# An antibody interface on a HicB-like antitoxin

Glu9 was the only acidic residue in the binding site on the target, a HicB-like antitoxin of toxin-antitoxin system domain-containing protein. It lay on a strand, as did Ser16, Tyr18, Ile26 and Thr28, while loops and a helical stretch completed the site.

Target sequence: MVSYTVIIETGKHNCSAYCPDLPGVIATGRTQEETFENMKSAITFHLEGLLEDNQEIPTPVSKAKTIRISRKHLCETVPA

Starting antibody Fv: VH: QITLKESGPTLVKPTQTLTLTCTFSGFSLSTNFVILSWIRQPPGKALEWLASISWFDQKFYNPSLKSRLTVTKDTSKNQVVLTMTNMDPVDTATYYCARITPRDSNYWGQGTLVTVSS VL: DIQMTQSPSSLSTSVGDRVTITCRASQDIRSLLAWYQQKPGKAPKLLIYDATFLDSGVASRFSGSGSGTDFTFTISSLQPEDVATYFCQQIAYGLITFGQGTKLEIK

Predicted complex (target, then binder):
């Protein structure tokens, strides 16, 4: 079992996804859910291709975290 | 508005190295999913991709030409430079710089014809 | 390495006819395919991206369909200004491959 971090970006007309640890592997979709499934398929296909070519599967080193910043706090910390 | 323009020599002798510069405006190379690419087209023939630099600063090269190609960027000047070594008359083509993304519109420069002859 | 095979290589037909051009990828590229129009002496013009979406300002008579390995480009009713070479392009894995092109002419 190997885990890769996926970033999904919502655009005006569709969604897109990439994987920081697998450059060049990208996917699109009409929704975040569709884009995620397409990205899962793309990563799977890419890794299978690497194995067929006797190449190493890249080690996942990227992590994603969400940081919450208060907009009210930002306004209060403006220097006087 | 997005613009791209190719510049460099239009005549090169066999065995010399070609250096082409793409000067662009209206976008950043770090915009997600943007891939800046060099593509050529010999007269009357199909388009052939040469090299790209992605928003991840990853470089991709056409495997059949990889040993002859180098792509670099100068972010401060909004430029991407292609170097192609050991030019041959078969390399005579129009060379294009293009901003390509899989999720929306693509933008191409007008192209520059490079002739390789003695 | 992904090969794009385009057919036909040339096509001659009449104004008002439906035109169909196909591209086949040597492996699954999902929907990451674009269609271009190119007139002599000009840079390629994007018509369709992500297999099915018309680029801004492109006439509605142009359409694209398909996913995976088989893709179709259609002009519903050929107009005189549509005389050009048409080709597909994929970017599924960071490499770019073009179809060899279809030259479209009017009888």
């Amino acid at each position: 079992m190997v885990s890769y971090t996926v970033i999904i970006e919502t655009g005006k007309h569709n969604c897109s996804a990439y994987c920081p640890d697998l450059p060049g592997v990208i996917a699109t979709g009409r929704t975040q859910e569709e884009t995620f499934e397409n990205m899962k398929s793309a990563i799977t296909f890419h890794l299978e291709g690497l194995l067929e070519d006797n190449q190493e599967i890249p080690t996942p080193v990227s992590k994603a975290k969400t940081i919450r910043i208060s907009r009210k706090h930002l306004c209060e910390t403006v220097p006087a | 508005q997005i613009t791209l323009k190719e510049s460099g020599p239009t005549l090169v002798k066999p065995t010399q190295t070609l250096t082409l510069t793409c000067t662009f405006s209206g976008f950043s190379l770090s915009t997600n999913f943007v891939i800046l690419s060099w593509i050529r087209q010999p007269p009357g023939k199909a388009l052939e991709w040469l090299a790209s630099i992605s928003w991840f600063d990853q470089k991709f090269y056409n495997p059949s030409l990889k040993s002859r190609l180098t792509v670099t960027k100068d972010t401060s000047k909004n430029q991407v430079v292609l170097t192609m070594t050991n030019m041959d008359p078969v390399d005579t083509a129009t060379y294009y710089c293009a901003r390509i993304t899989p999720r929306d519109s693509n933008y191409w420069g007008q192209g520059t014809l490079v002739t390789v002859s003695s | 390495d992904i090969q794009m095979t385009q057919s036909p290589s040339s096509l001659s037909t009449s104004v008002g006819d439906r035109v169909t051009i196909t591209c086949r990828a040597s492996q699954d590229i999902r929907s990451l395919l674009a269609w271009y129009q190119q007139k002599p002496g000009k840079a390629p013009k994007l018509l369709i991206y992500d297999a099915t979406f018309l680029d801004s300002g492109v006439a509605s008579r142009f359409s694209g369909s398909g996913s995976g390995t088989d893709f179709t480009f259609t002009i519903s009713s050929l107009q005189p200004e549509d005389v050009a070479t048409y080709f597909c392009q994929q970017i599924a894995y960071g490499l770019i491959t073009f179809g060899q092109g279809t030259k479209l002419e009017i009888k």

Antibody residues are marked heavy-chain or light-chain and numbered sequentially along each chain; unmarked residues belong to the target. Every structure and ranking here reflects a prediction of the interface, and none was measured in a laboratory. Each round tested swaps on the best design so far, called the reference.

## The heavy-chain CDR-H1 loop and the light-chain framework

Round 1 changed heavy-chain phenylalanine 33 to isoleucine, and the variant ranked lower than the starting design. The ring had rested against Glu9, Ser16, Ala17, Tyr18 and Ile26. The variant could not be placed reliably, so its contacts were unknown, but a shorter, branched side chain probably covered these strands less well.

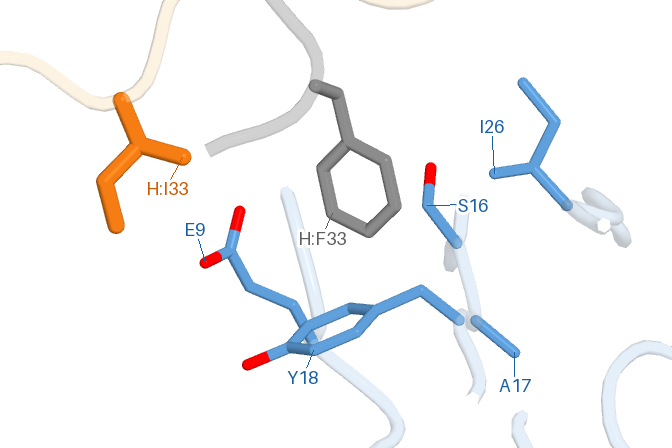
Heavy-chain phenylalanine 33 to isoleucine, overlaid on the earlier pose, with the old side chain gray, the new one orange, and target Glu9, Ser16, Ala17, Tyr18 and Ile26 blue. In every panel, a dashed line is a polar contact in that particular model; some don't hold up in repeat predictions, and the text doesn't count them.

In round 2, light-chain tyrosine 49 to histidine also ranked lower, leaving the start as the reference. This framework tyrosine had only grazed His13, and the variant's placement was again uncertain. So faint a contact did not explain the drop.

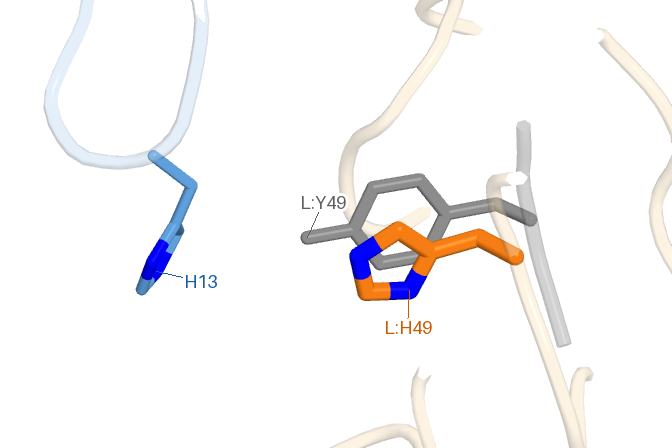
Light-chain tyrosine 49 to histidine, beside target His13.

## Heavy-chain loops around Glu9, Tyr18 and Ile26

Heavy-chain serine 54 to tryptophan ranked higher in round 3 and became the reference. The serine, in CDR-H2, had made no lasting contact, whereas the large indole reached Gly24 and Ile26. Elsewhere, light-chain Tyr93 gained a backbone-to-backbone hydrogen bond with Gly24 and a contact with His46. Filling empty space beside a nonpolar patch may have helped seat both chains.

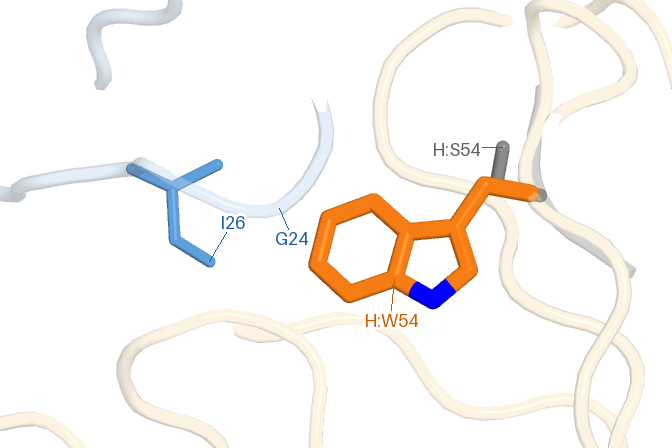
Heavy-chain serine 54 to tryptophan, with target Gly24 and Ile26.

Round 4 took heavy-chain asparagine 32 to serine, which ranked higher and was kept. Both residues hydrogen-bonded to Glu9, but serine did so without also pressing against it. Heavy-chain Phe56 meanwhile shifted its contact from Pro23 toward Tyr18. The smaller donor may have satisfied the carboxylate with less crowding.

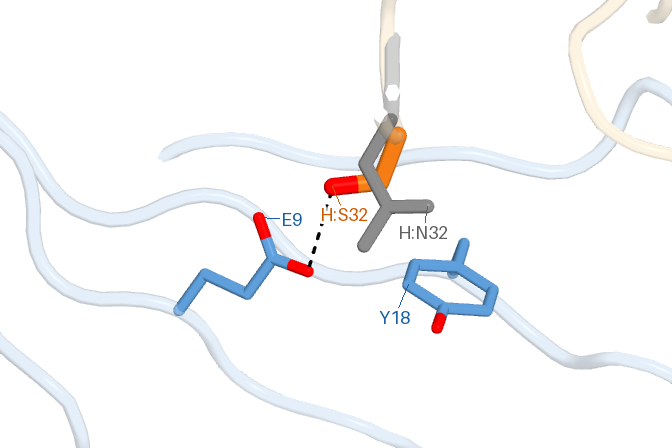
Heavy-chain asparagine 32 to serine, near target Glu9 and Tyr18.

With heavy-chain phenylalanine 56 to arginine, round 5 ranked higher and supplied the next reference. Arginine preserved the contact with Tyr18, extended to Pro20 and hydrogen-bonded to that proline's backbone. Its long aliphatic stem and polar tip plausibly suited a surface offering both rings and a backbone carbonyl.

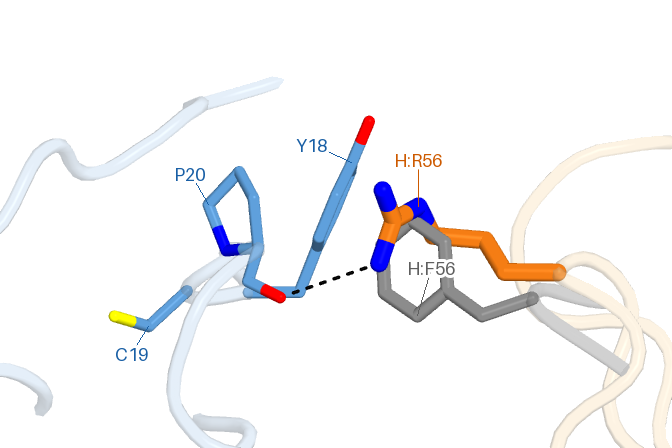
Heavy-chain phenylalanine 56 to arginine, alongside target Tyr18, Cys19 and Pro20.

## Both chains along Asn14, Ser16 and Thr28

Round 6 swapped light-chain aspartate 50 to tyrosine and ranked far lower. The CDR-L2 aspartate had hydrogen-bonded to Asn14 and Thr28. Tyrosine lay against Thr28 and Gly29 and bonded to the Thr28 backbone instead. Light-chain Ser31 lost its own bond to Thr28, and light-chain Phe53 lost touch with Asn14. The bulky ring apparently disrupted a compact polar network.

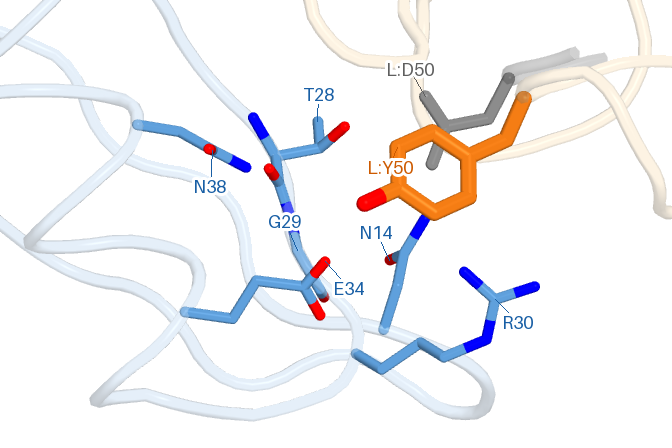
Light-chain aspartate 50 to tyrosine, with target residues including Asn14, Thr28 and Gly29.

Round 7 combined heavy-chain arginine 103 to leucine with light-chain aspartate 50 to isoleucine, and the pair ranked far lower than the reference. In CDR-H3, a salt bridge to Glu9 gave way to a simple contact with Ser16. The isoleucine touched Asn14 but made none of the aspartate's hydrogen bonds, and light-chain Ser31 and Phe53 again lost the same contacts. Either set of polar losses could have driven the fall.

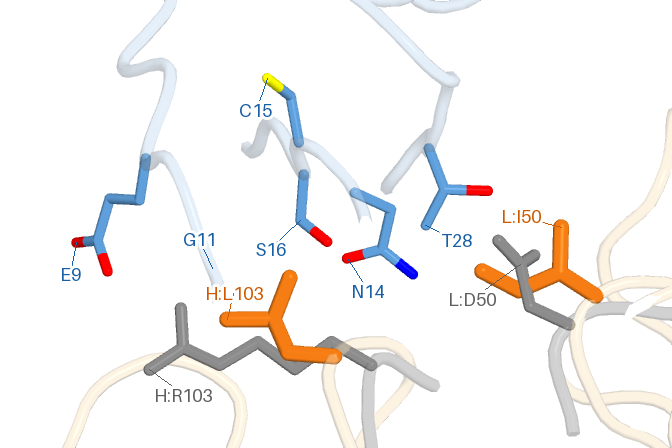
Heavy-chain arginine 103 to leucine and light-chain aspartate 50 to isoleucine, near target Glu9, Asn14, Ser16 and Thr28.

In round 8, heavy-chain serine 32 to asparagine together with light-chain isoleucine 91 to tyrosine ranked far lower. The asparagine once more leaned on Glu9 while bonding to it. The CDR-L3 tyrosine, like the isoleucine, only brushed Ile26, and the backbone of heavy-chain Pro102 gained a bond to Asn14. Undoing round 4 probably contributed, but the contacts did not account for so large a drop.

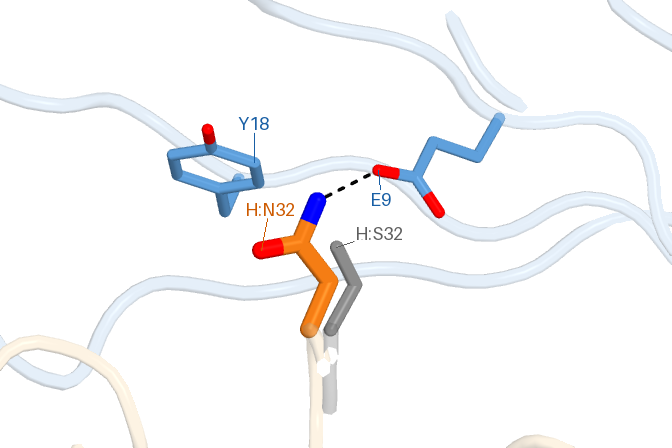
Heavy-chain serine 32 to asparagine, near target Glu9 and Tyr18.

Round 9 paired heavy-chain proline 102 to glutamine with light-chain arginine 30 to phenylalanine, and it ranked lower. Glutamine stayed against Thr28 and added hydrogen bonds to Ser16 and, through its backbone, Asn14. In CDR-L1, phenylalanine kept the contact with Ala42, traded Asn38 for Ser41 and lost the arginine's bond to the Ile26 backbone. That loss, or the loss of proline's rigidity, may have outweighed the new bonds; neither swap was tested alone.

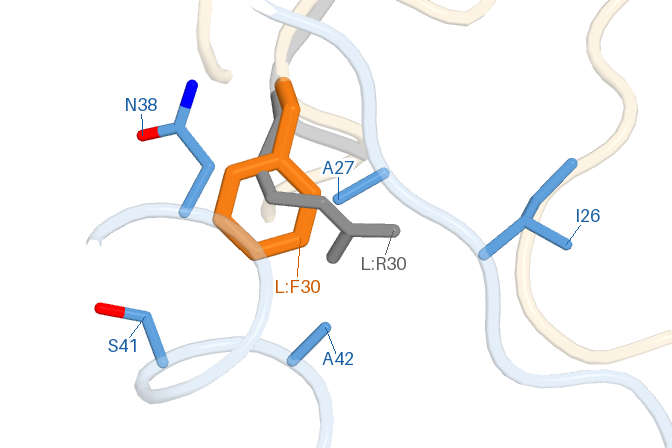
Light-chain arginine 30 to phenylalanine, with target Ile26, Asn38, Ser41 and Ala42.

Heavy-chain phenylalanine 33 to asparagine ranked lower in round 10, so the round 5 design remained the reference. Asparagine hydrogen-bonded to Glu9 and Ser16 but gave up the ring's broad contact, including Ala17, Tyr18 and Ile26. Taken with round 1, this suggested that neither hydrophobicity alone nor added hydrogen bonds could replace a flat aromatic surface here.

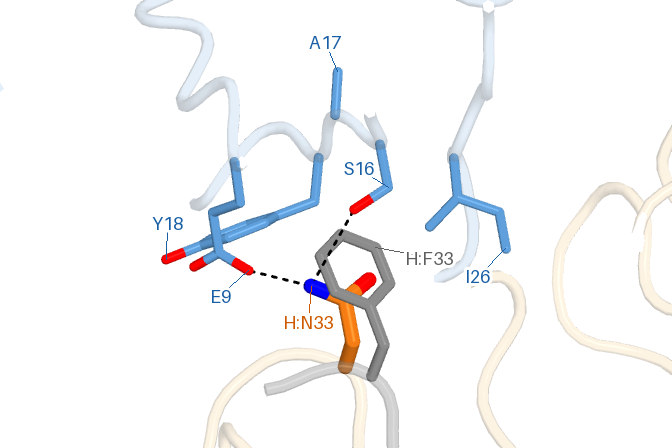
Heavy-chain phenylalanine 33 to asparagine, with target Glu9, Ser16, Ala17, Tyr18 and Ile26.

## The target's loops and helical edge

Round 11 changed light-chain tyrosine 49 to phenylalanine; the variant ranked higher and took over as the reference. Without the hydroxyl, the ring settled against His13, and the backbone of heavy-chain Pro102 gained a hydrogen bond to Asn14. Since histidine had fared worse than tyrosine, the position seemed to prefer a nonpolar ring.

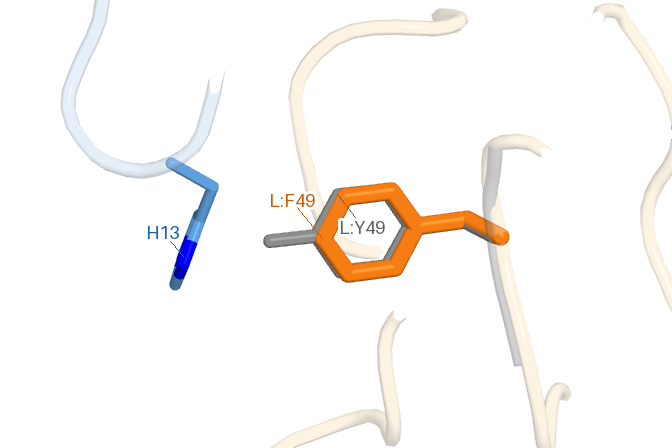
Light-chain tyrosine 49 to phenylalanine, beside target His13.

Round 12 brought heavy-chain glutamine 58 to tryptophan and light-chain arginine 30 to glutamine, which together ranked higher and were carried forward. Tryptophan spanned Pro20 and Pro23, where its predecessor had reached only Pro23. Aromatic faces often stack well on proline rings. Light-chain Gln30 let go of Ile26 and Ala42 but stayed against Asn38 and bonded to its backbone. The gain could not be assigned to either swap.

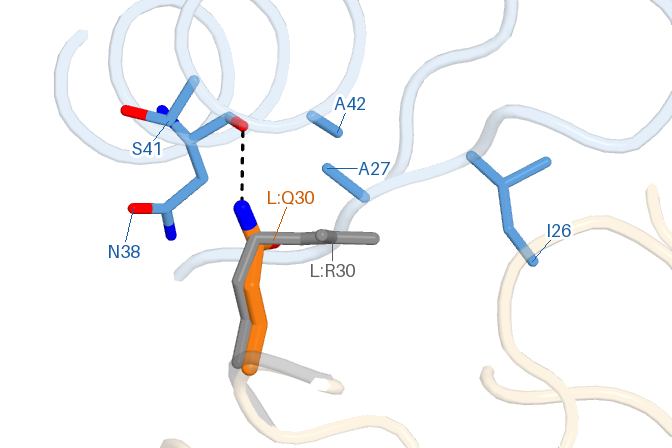
Light-chain arginine 30 to glutamine, with target Ile26, Asn38, Ser41 and Ala42.

## The strands carrying Glu9 and Ile26

In round 13, heavy-chain arginine 103 to glutamate ranked lower. The salt bridge with Glu9 was replaced by two negative charges close together, a likely repulsion that a new hydrogen bond to Ser16 did not appear to offset. Light-chain Gln30 also moved from Asn38 to Ile26 and Ala27.

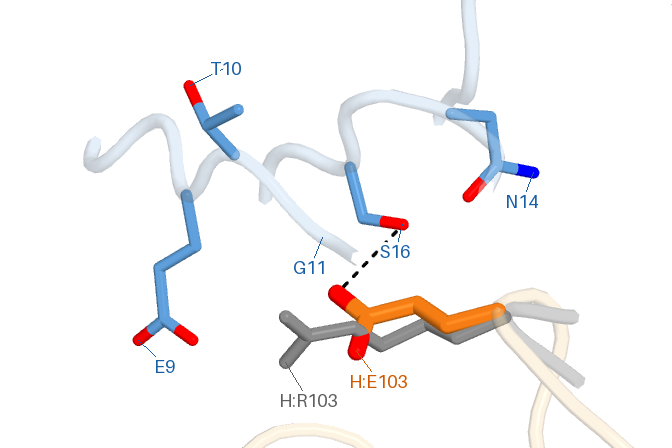
Heavy-chain arginine 103 to glutamate, near target Glu9, Asn14 and Ser16.

Round 14 tried heavy-chain phenylalanine 33 to tyrosine, which ranked about level with the reference and was not adopted. Tyrosine kept all the ring's contacts and added hydrogen bonds to Ser16 and the backbones of Ala17 and Tyr18. Those bonds may only have repaid the cost of taking the hydroxyl out of water, leaving the ring as the important feature.

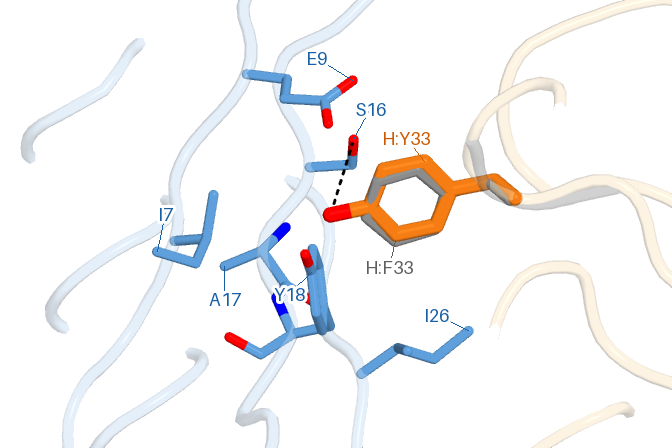
Heavy-chain phenylalanine 33 to tyrosine, with target Glu9, Ser16, Ala17, Tyr18 and Ile26.

Light-chain isoleucine 91 to valine left the ranking essentially unchanged in round 15, and the reference stood. Both side chains merely skimmed Ile26, so removing one carbon altered little at the interface.

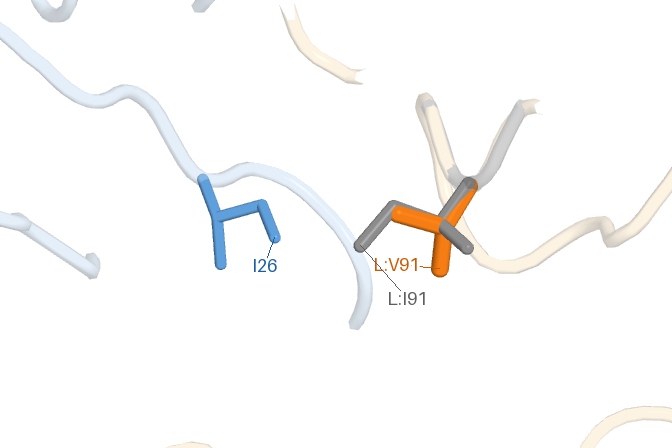
Light-chain isoleucine 91 to valine, beside target Ile26.

## The whole interface

The best design was the reference from round 12, which ranked far higher than the start and had a confidently predicted interface. It differed by heavy-chain Ser32, Trp54, Arg56 and Trp58, and light-chain Gln30 and Phe49. Heavy-chain Arg56 still touched Tyr18 and Pro20, although its hydrogen bond no longer appeared.

Final sequence: VH: QITLKESGPTLVKPTQTLTLTCTFSGFSLSTSFVILSWIRQPPGKALEWLASIWWRDWKFYNPSLKSRLTVTKDTSKNQVVLTMTNMDPVDTATYYCARITPRDSNYWGQGTLVTVSS VL: DIQMTQSPSSLSTSVGDRVTITCRASQDIQSLLAWYQQKPGKAPKLLIFDATFLDSGVASRFSGSGSGTDFTFTISSLQPEDVATYFCQQIAYGLITFGQGTKLEIK

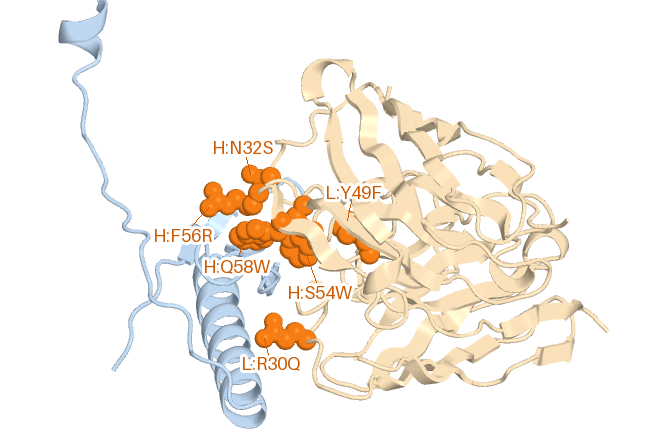
The final complex, with the target pale blue, the antibody pale orange and side chains that differ from the start as orange spheres.

The predictions favored broad aromatic coverage: phenylalanine or tyrosine at heavy-chain 33 across the strands, tryptophan at heavy-chain 54 over Gly24 and Ile26, and phenylalanine at light-chain 49 against His13. They also preferred a long arginine at heavy-chain 56 beside Tyr18 and Pro20, and supported heavy-chain Trp58 and light-chain Gln30 as a pair. Light-chain Tyr93 and Gly94 bonded to the Gly24 backbone but were never varied.

At the polar patches, the predictions favored a small hydrogen-bond donor at heavy-chain 32 and a positive charge at heavy-chain 103, both facing Glu9, and a compact aspartate at light-chain 50 bonding to Asn14 and Thr28. They argued against losing the ring at heavy-chain 33, putting an acid beside Glu9, using histidine at light-chain 49, or making light-chain 50 bulky.